Nanobody design against a STAS domain-containing protein

A threonine stands out at this site, a small polar residue in a helical patch rich in leucine, isoleucine and valine. The target is a STAS domain-containing protein from Gammaproteobacteria, possibly a single domain of it, and the binder is a nanobody. All structures here are computed, and calculation rather than measurement decides whether a change strengthens, weakens or maintains binding.

Target sequence: MSISSDLNNNALVIHIEEEFNFHCQAEFRQAYEEKIQSDTSGITIDFLRTRYIDSASLGMMLILREYVGKHCQAQENRIELVNCTRDVIEILRVTNFEKLFLLK

Starting nanobody: QVQLVESGGGLVQAGGSLRLSCGASGTIFGIILMGWYRQASGKQRELVASIYFFGLIEYADSVKGRFTISRDNAKNTVYLQMNSLKPEDTAVYYCKAVTLRSARPRRYWGQGTQVTVSS

The two are predicted to dock like this:
């Protein structure tokens, strides 16, 4: 089970695994770094399979946000988070990530 | 559990400066965010500044350029340097901490410290 990503029509979707934690660091970085191009215009993180996130995964999301701001046309404040469970949403809201990402 | 103790509030004239401190103690492992909120009489509590322990800093628009949040990791203490104070900055200032352990977030608040800015 691993993090995967798809780049279609300049939109990147990153699919997170069941537990998004520090063990995912290399896979998460690779999923966007290998595929983001200068004309990439949309970034989405898909939490459909995700039951758990932790403080390391929040940090990894912030690193992605910085990377997007430096490397492509997608706006760092418009990265979409989709298919979050209520528990994941609670963590994102308590940590003010709704000010940094678009919760959908 | 986490206990938060604020200090540094007081009375100051407009244009002056104050530095607030918030020390965290207890079971402080897992704190990922600390910050400052304020509540003026008759108003809702509002975010002033926050600092994530992995580095990101956020400010309310009303304080950008005047207030600076910082952290001393060794002491588990955050500071709010408040410069160019205005009467509308008068409020009770509360420290907040957020822990995240085993995917369970918890919020903690201090007792608050009064800041009064006279004209």
């Amino acid at each position: 089970m691993s993090i995967s990503s798809d780049l279609n029509n300049n939109a990147l979707v990153i699919h997170i695994e069941e537990e998004f934690n520090f063990h995912c660091q290399a896979e998460f970085r690779q999923a966007y770094e290998e595929k983001i191009q200068s004309d990439t215009s949309g970034i989405t993180i898909d939490f459909l399979r995700t039951r758990y996130i932790d403080s390391a995964s929040l940090g990894m999301m912030l690193i992605l946000r910085e990377y997007v701001g430096k490397h492509c046309q997608a706006q760092e404040n418009r990265i979409e988070l989709v298919n979050c469970t209520r528990d994941v949403i609670e963590i994102l809201r308590v940590t003010n990530f709704e000010k940094l990402f678009l919760l959908k | 559990q986490v206990q938060l103790v604020e200090s540094g509030g007081g009375l100051v004239q407009a244009g002056g400066s104050l530095r607030l401190s918030c020390g965290a103690s207890g079971t402080i492992f897992g704190i990922i965010l600390m910050g400052w909120y304020r509540q003026a009489s008759g108003k809702q509590r509002e975010l002033v500044a926050s600092i994530y322990f992995f580095g990101l800093i956020e400010y309310a628009d009303s304080v950008k350029g005047r207030f600076t949040i910082s952290r001393d990791n060794a002491k588990n203490t955050v500071y709010l340097q408040m410069n160019s104070l205005k009467p509308e900055d008068t409020a009770v200032y509360y420290c907040k901490a957020v822990t995240l352990r085993s995917a369970r977030p918890r919020r903690y608040w201090g007792q608050g410290t009064q800041v009064t800015v006279s004209s």

Numbering runs sequentially along each chain, without an antibody scheme. The threonine is target T95, and the starting binder meets it with I32 and L33 of its CDR1 loop and Y52 of CDR2. Mutations are always in the binder. Each design is built on the best so far, the incumbent, and compared with it.

1. Problem: What do L56→Y in CDR2 and R107→Q in CDR3 do to the starting design? Solution: The calculation favors the pair, which becomes the incumbent. Y56 keeps the leucine's contact with target L62 but not with target L100, and Q107 rests against target V94 as the arginine did. Binder I32 now reaches target S55, and framework Y37 hydrogen-bonds to target N96. These indirect gains may matter, but neither mutation can be credited alone.

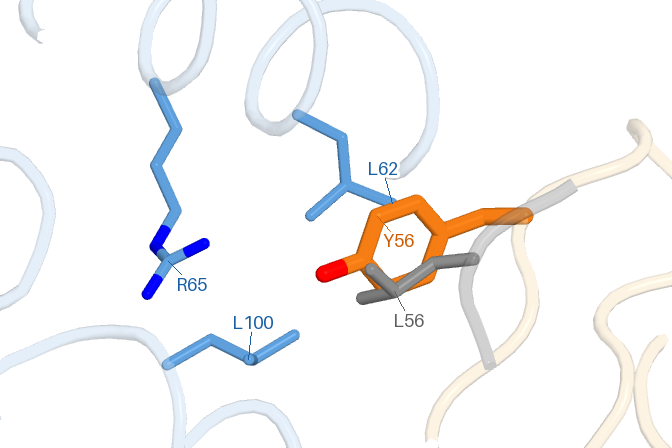
L56→Y beside target L62, R65 and L100, with the old side chain gray, the new one orange and target residues blue. Dashes in these pictures mark polar contacts in a single prediction; the text follows the consensus of the predictions, so the two can differ.

2. Problem: How does the incumbent take L33→A in CDR1, F54→N in CDR2 and S102→R in CDR3? Solution: Computed binding drops sharply, and the design is discarded. Binder L33 lay against target T95 and F54 covered target L58, G59 and L62, while S102 had no lasting partner. The mutant cannot be placed reliably on the target. Removing so much hydrophobic surface at once may be too much for this incumbent.

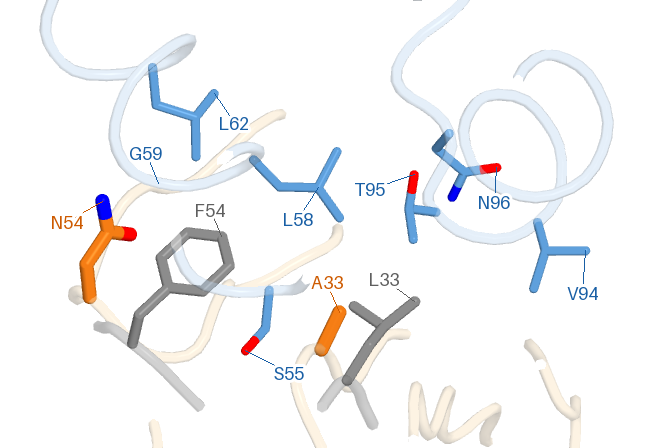
F54→N and L33→A with target S55, L58, G59, L62, V94, T95 and N96.

3. Problem: What follows from Y56→K with Q107→M? Solution: By the model, this design is less likely to bind, so the incumbent stays. K56 still meets target L62, but M107 gives up the glutamine's contact with target V94. A flexible, charged lysine may cover a leucine less well than a ring does, though either mutation could be responsible.

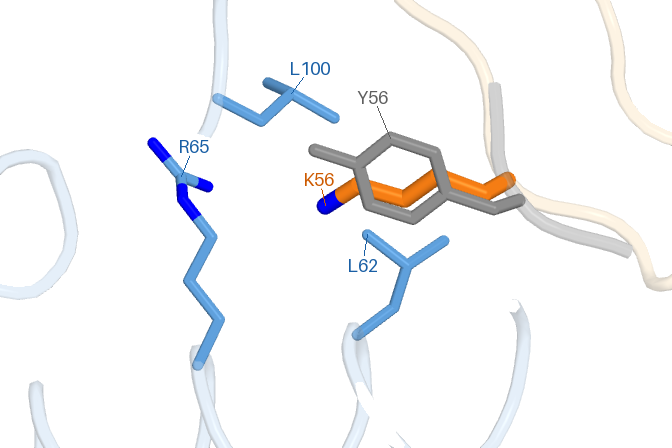
Y56→K near target L62, R65 and L100.

4. Problem: How do F54→L in CDR2 and L100→Y in CDR3 fare? Solution: They are expected to hurt and are not kept. Binder L54 only grazes target G59, where the phenylalanine also covered L58 and L62. Binder Y100 retains target D54 and I91, adds S55 and L58, and hydrogen-bonds to the I53 backbone. Elsewhere, binder Y52 gains target L100 and binder K96 bonds to target N96, while binder I32 loses target S55 and binder P105 loses target E90. New contacts need not mean a better overall fit.

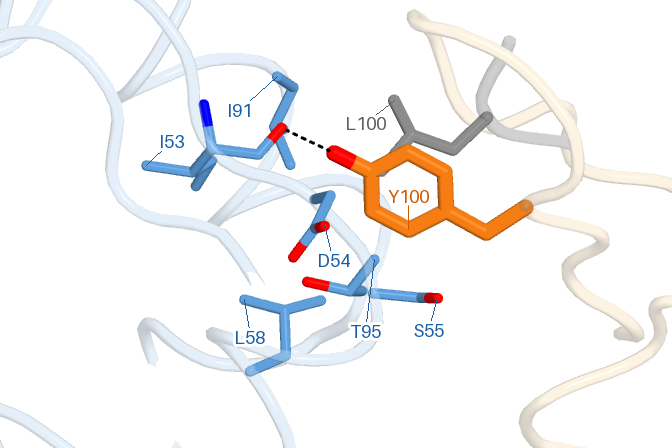
L100→Y among target I53, D54, S55, L58, I91 and T95.

5. Problem: What happens with Y56→D and, in CDR3, V98→L? Solution: The calculation strongly disfavors them, and the incumbent stands. Binder Y56 and V98 rested on target L62 and V94 respectively, whereas the mutant has no dependable modelled position. A carboxylate beside a leucine, or extra bulk beside a valine, could be the cause.

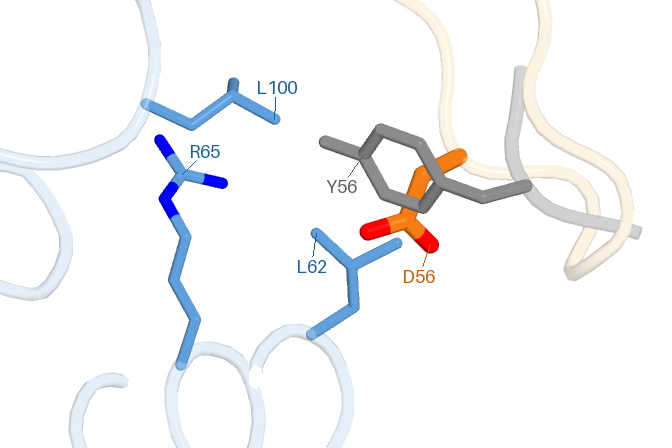
Y56→D with target L62, R65 and L100.

6. Problem: What is the effect of F54→N with E58→I, both in CDR2? Solution: Computed binding goes up, and both are carried forward. N54 merely brushes target G59 and L62, but I58 settles against target L100, which the glutamate hardly reached. A hydrophobic side chain plausibly suits that leucine better than a charge. Binder L47, Y52 and Y56 gain target N96, L62 and E66 respectively, while binder I32 loses target S55. F54→N also appears in design 2, so its company evidently matters.

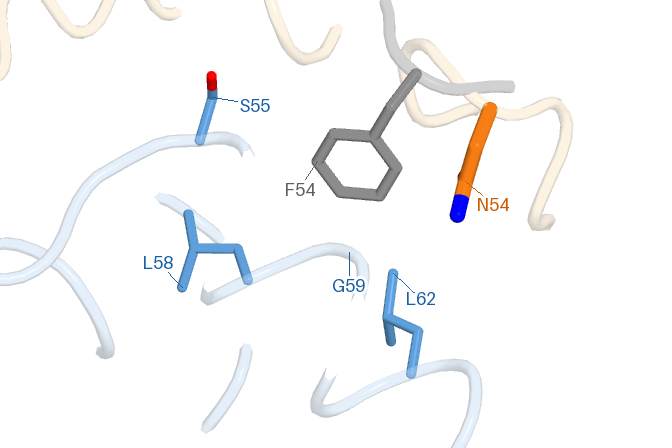
F54→N beside target S55, L58, G59 and L62.

7. Problem: How does CDR3 respond to V98→I and P105→A? Solution: The pair is disfavored by the calculation and dropped. I98 keeps target V94, but A105 only skims target I91 and V94, where proline lay against both and E90. Binder F53 gains target G59, and binder L47 loses target N96. Proline's ring may both fill this spot and stiffen the loop.

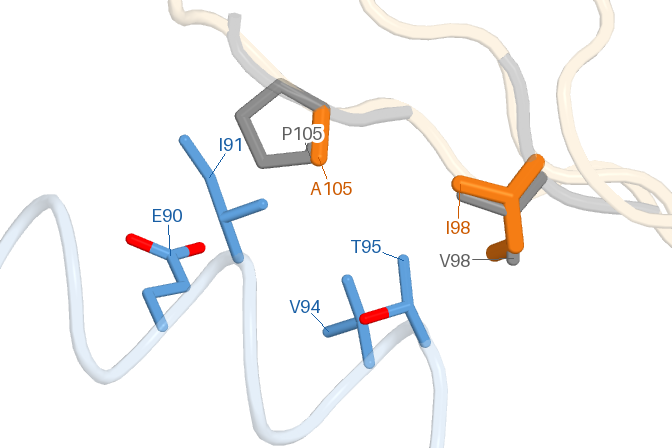
P105→A and V98→I against target E90, I91, V94 and T95.

8. Problem: What does Y56→V do alongside V98→L? Solution: The design is less likely to bind, by the model, and is set aside. In this incumbent, Y56 spans target L62, E66 and L100 and hydrogen-bonds to R65. The short valine retains only L62, which may explain the decline. Binder L98 adds target T95 to V94 and binder I58 gains target K99, but binder P105 loses target E90.

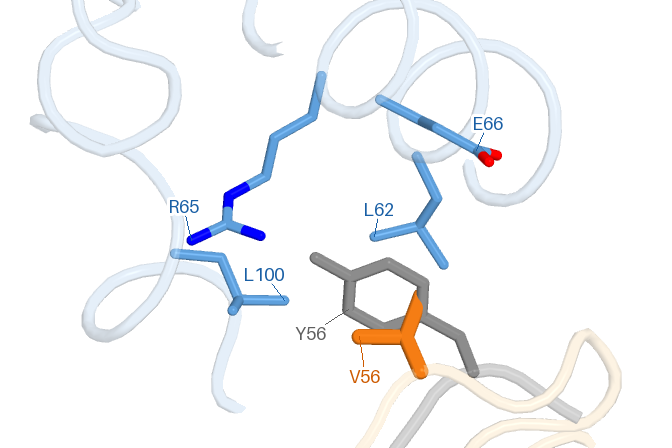
Y56→V with target L62, R65, E66 and L100.

9. Problem: What comes of K96→I and V98→Y in CDR3? Solution: They are expected to hurt badly, so neither is kept. Binder K96 hydrogen-bonded to the backbone of target V94, and binder V98 leaned on the same residue. The model finds no convincing arrangement for the mutant. Isoleucine's side chain cannot donate that bond, and tyrosine may be too large for the space.

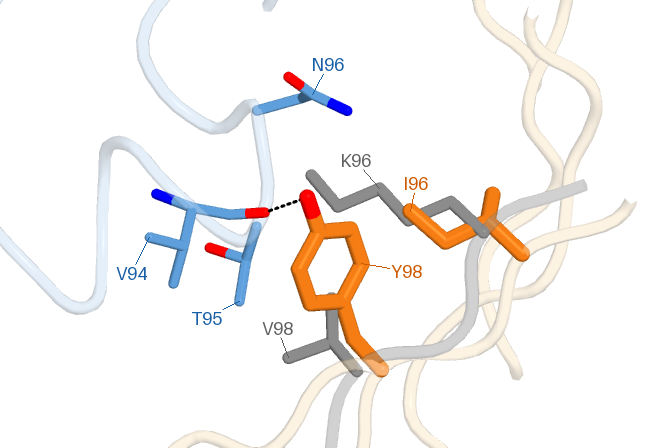
V98→Y and K96→I near target V94, T95 and N96.

10. Problem: How do Y52→F and Y56→L perform in CDR2? Solution: Computed binding goes down, leaving the incumbent in place. Binder F52 still contacts target L62, T95 and F97 but, lacking a hydroxyl, loses the bond to the T95 backbone. Binder L56 keeps target L62 and gives up E66, L100 and the R65 bond. Binder S50 also stops bonding to target N96. These losses cannot be weighed separately.

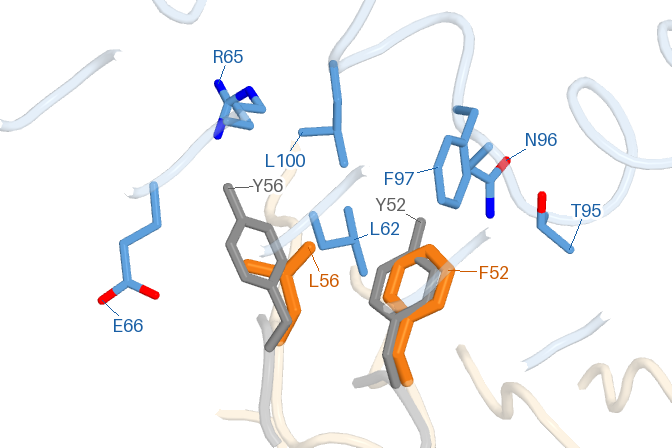
Y52→F and Y56→L with target L62, R65, E66, T95, N96, F97 and L100.

11. Problem: What results from S50→L and Y52→I in CDR2? Solution: The model makes binding far less likely, and the design is rejected. Binder L50 presses on target N96 where serine made a hydrogen bond, and binder I52 retains target F97 but not L62 or T95. Binder I32 regains target S55, while L47 and Y56 lose target N96 and L100 respectively. A bulky nonpolar group may be a poor neighbor for the asparagine.

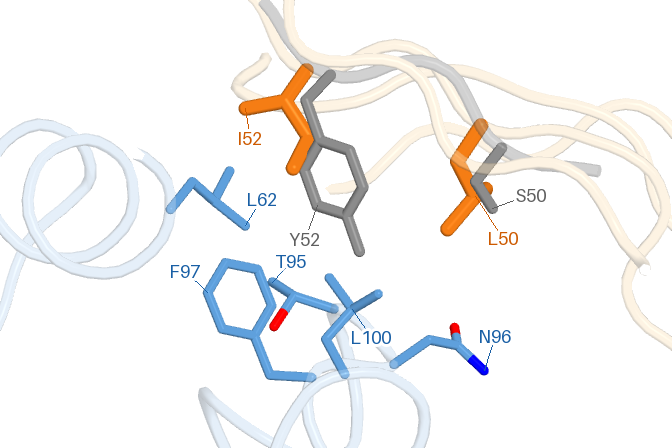
Y52→I and S50→L with target L62, T95, N96, F97 and L100.

12. Problem: What do L33→A in CDR1, Y52→L in CDR2 and A103→G in CDR3 do together? Solution: They are expected to help, and this becomes the incumbent. Binder A33 leaves target T95, and binder L52 keeps only target F97, forfeiting the T95 backbone bond. Binder G103, like the alanine, just grazes target Y52, I53 and I91. Binder I58 gains target N96, but S50, Y56 and P105 lose target N96, E66 and V94 respectively. These contacts do not explain the gain, though they show that a favored design can do without the T95 bond.

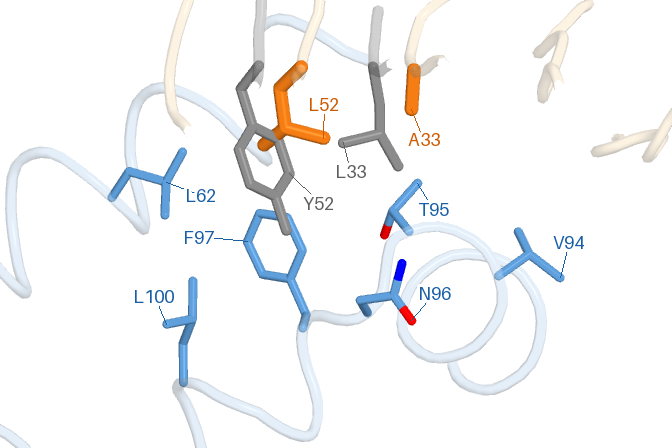
Y52→L and L33→A with target L62, V94, T95, N96, F97 and L100.

13. Problem: How do L100→F and S102→H fare in CDR3? Solution: The calculation disfavors them, and they are dropped. Binder F100 adds target I53 to the leucine's partners, D54 and I91, while H102 loses the serine's faint touch on target Y52. As in design 4, a ring here reaches further without a predicted benefit, perhaps because leucine already fits.

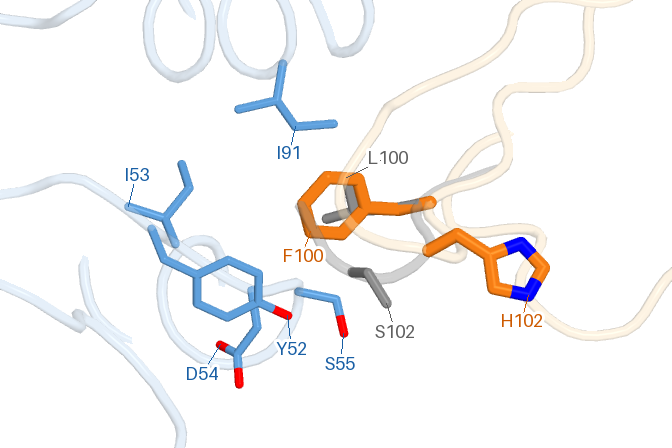
L100→F and S102→H near target Y52, I53, D54, S55 and I91.

14. Problem: What is the effect of S102→R with R106→S in CDR3? Solution: Computed binding is essentially unchanged, so the incumbent remains. Binder R102 brushes target Y52 as serine did, and neither residue at binder position 106 has a consistent partner. The relocated charge seems to lie outside the main interface.

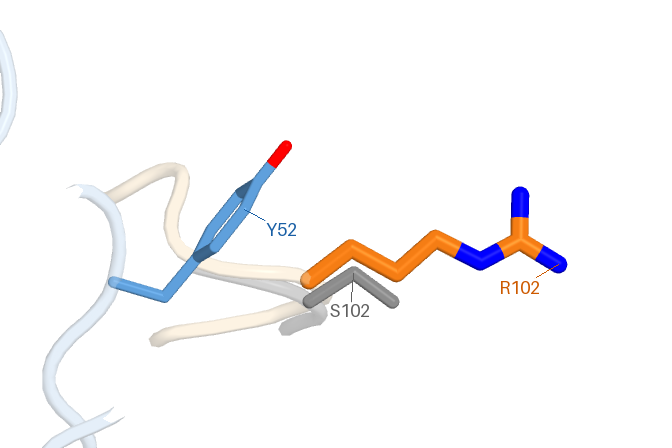
S102→R beside target Y52.

15. Problem: What if S102→R is paired with G30→D in CDR1? Solution: The calculation has no real preference, and the pair is not adopted. Binder position 30 stays clear of the target, and R102 again only skims target Y52, so neither new charge finds a firm partner.

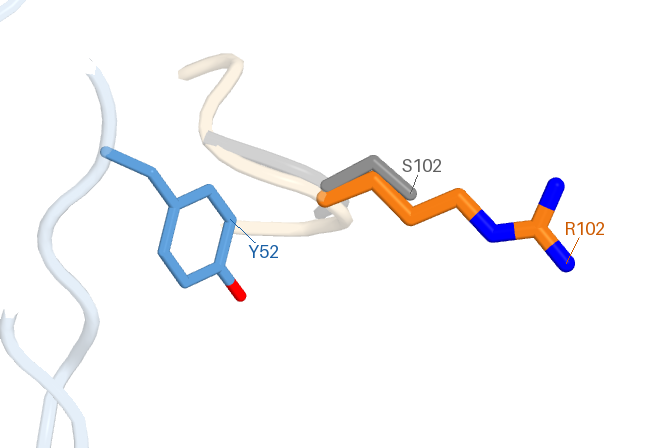
Target Y52 with the binder mutation S102→R.

16. Problem: What if S102→R is paired with F29→S in CDR1? Solution: The design is about as likely to bind, by the model, and the incumbent stays. Neither F29 nor S29 engages the target, and R102 keeps its light touch on target Y52. The lost ring apparently contributes little to the modelled interface.

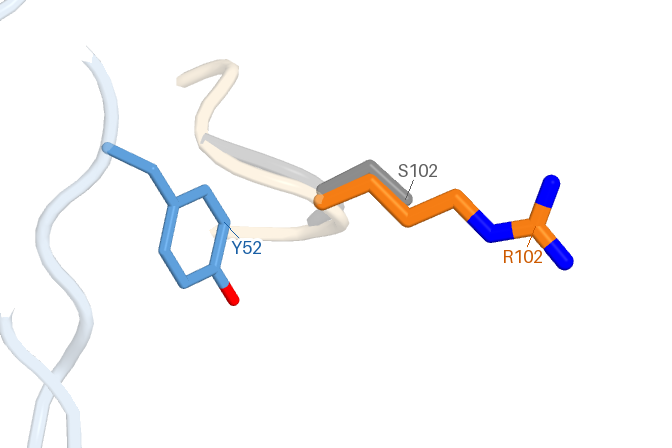
The S102→R site next to target Y52.

The overall best is design 12, which the calculation favors far above the start. It carries L33→A, Y52→L, F54→N, L56→Y, E58→I, A103→G and R107→Q, and its interface is predicted with confidence.

Final nanobody: QVQLVESGGGLVQAGGSLRLSCGASGTIFGIIAMGWYRQASGKQRELVASILFNGYIIYADSVKGRFTISRDNAKNTVYLQMNSLKPEDTAVYYCKAVTLRSGRPRQYWGQGTQVTVSS

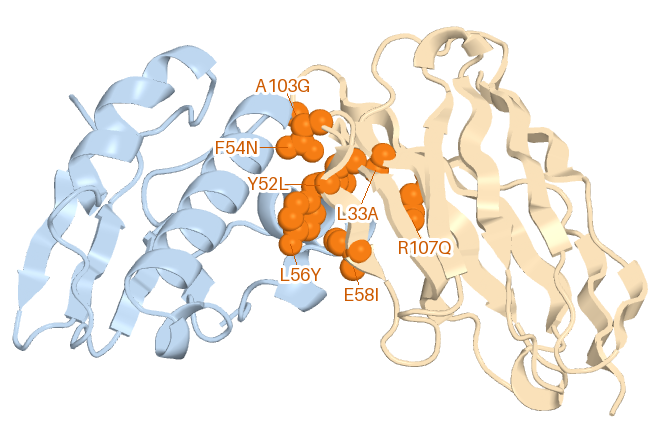
The whole final complex, with the target pale blue, the binder pale orange and side chains that differ from the start as orange spheres.

What does this target want from a binder? Because the mutations come in groups, each preference is an inference. In CDR2, the predictions favor tyrosine at 56, long enough to cover target L62 and L100 and hydrogen-bond to R65. They favor a hydrophobic isoleucine at 58, against target N96, K99 and L100, and accept leucine at 52 against target F97. Binder I32 and F53 meet target S55, with I32 also on T95, while framework Y37 bonds to target N96 and L47 lies beside it.

In CDR3, the predictions favor compact side chains: valine at 98 against target V94, leucine at 100 against D54 and I91, and proline at 105 against E90 and I91. Binder K96 supplies a hydrogen bond to the target V94 backbone, and Q107 rests on that valine. Binder positions 29, 30, 102 and 106 appear tolerant of the changes tried in designs 14 to 16.

The predictions favor avoiding charged or aliphatic replacements for Y56, anything larger than valine at 98, aromatic rings at 100, a bulky nonpolar group at 50, and the loss of K96 or P105.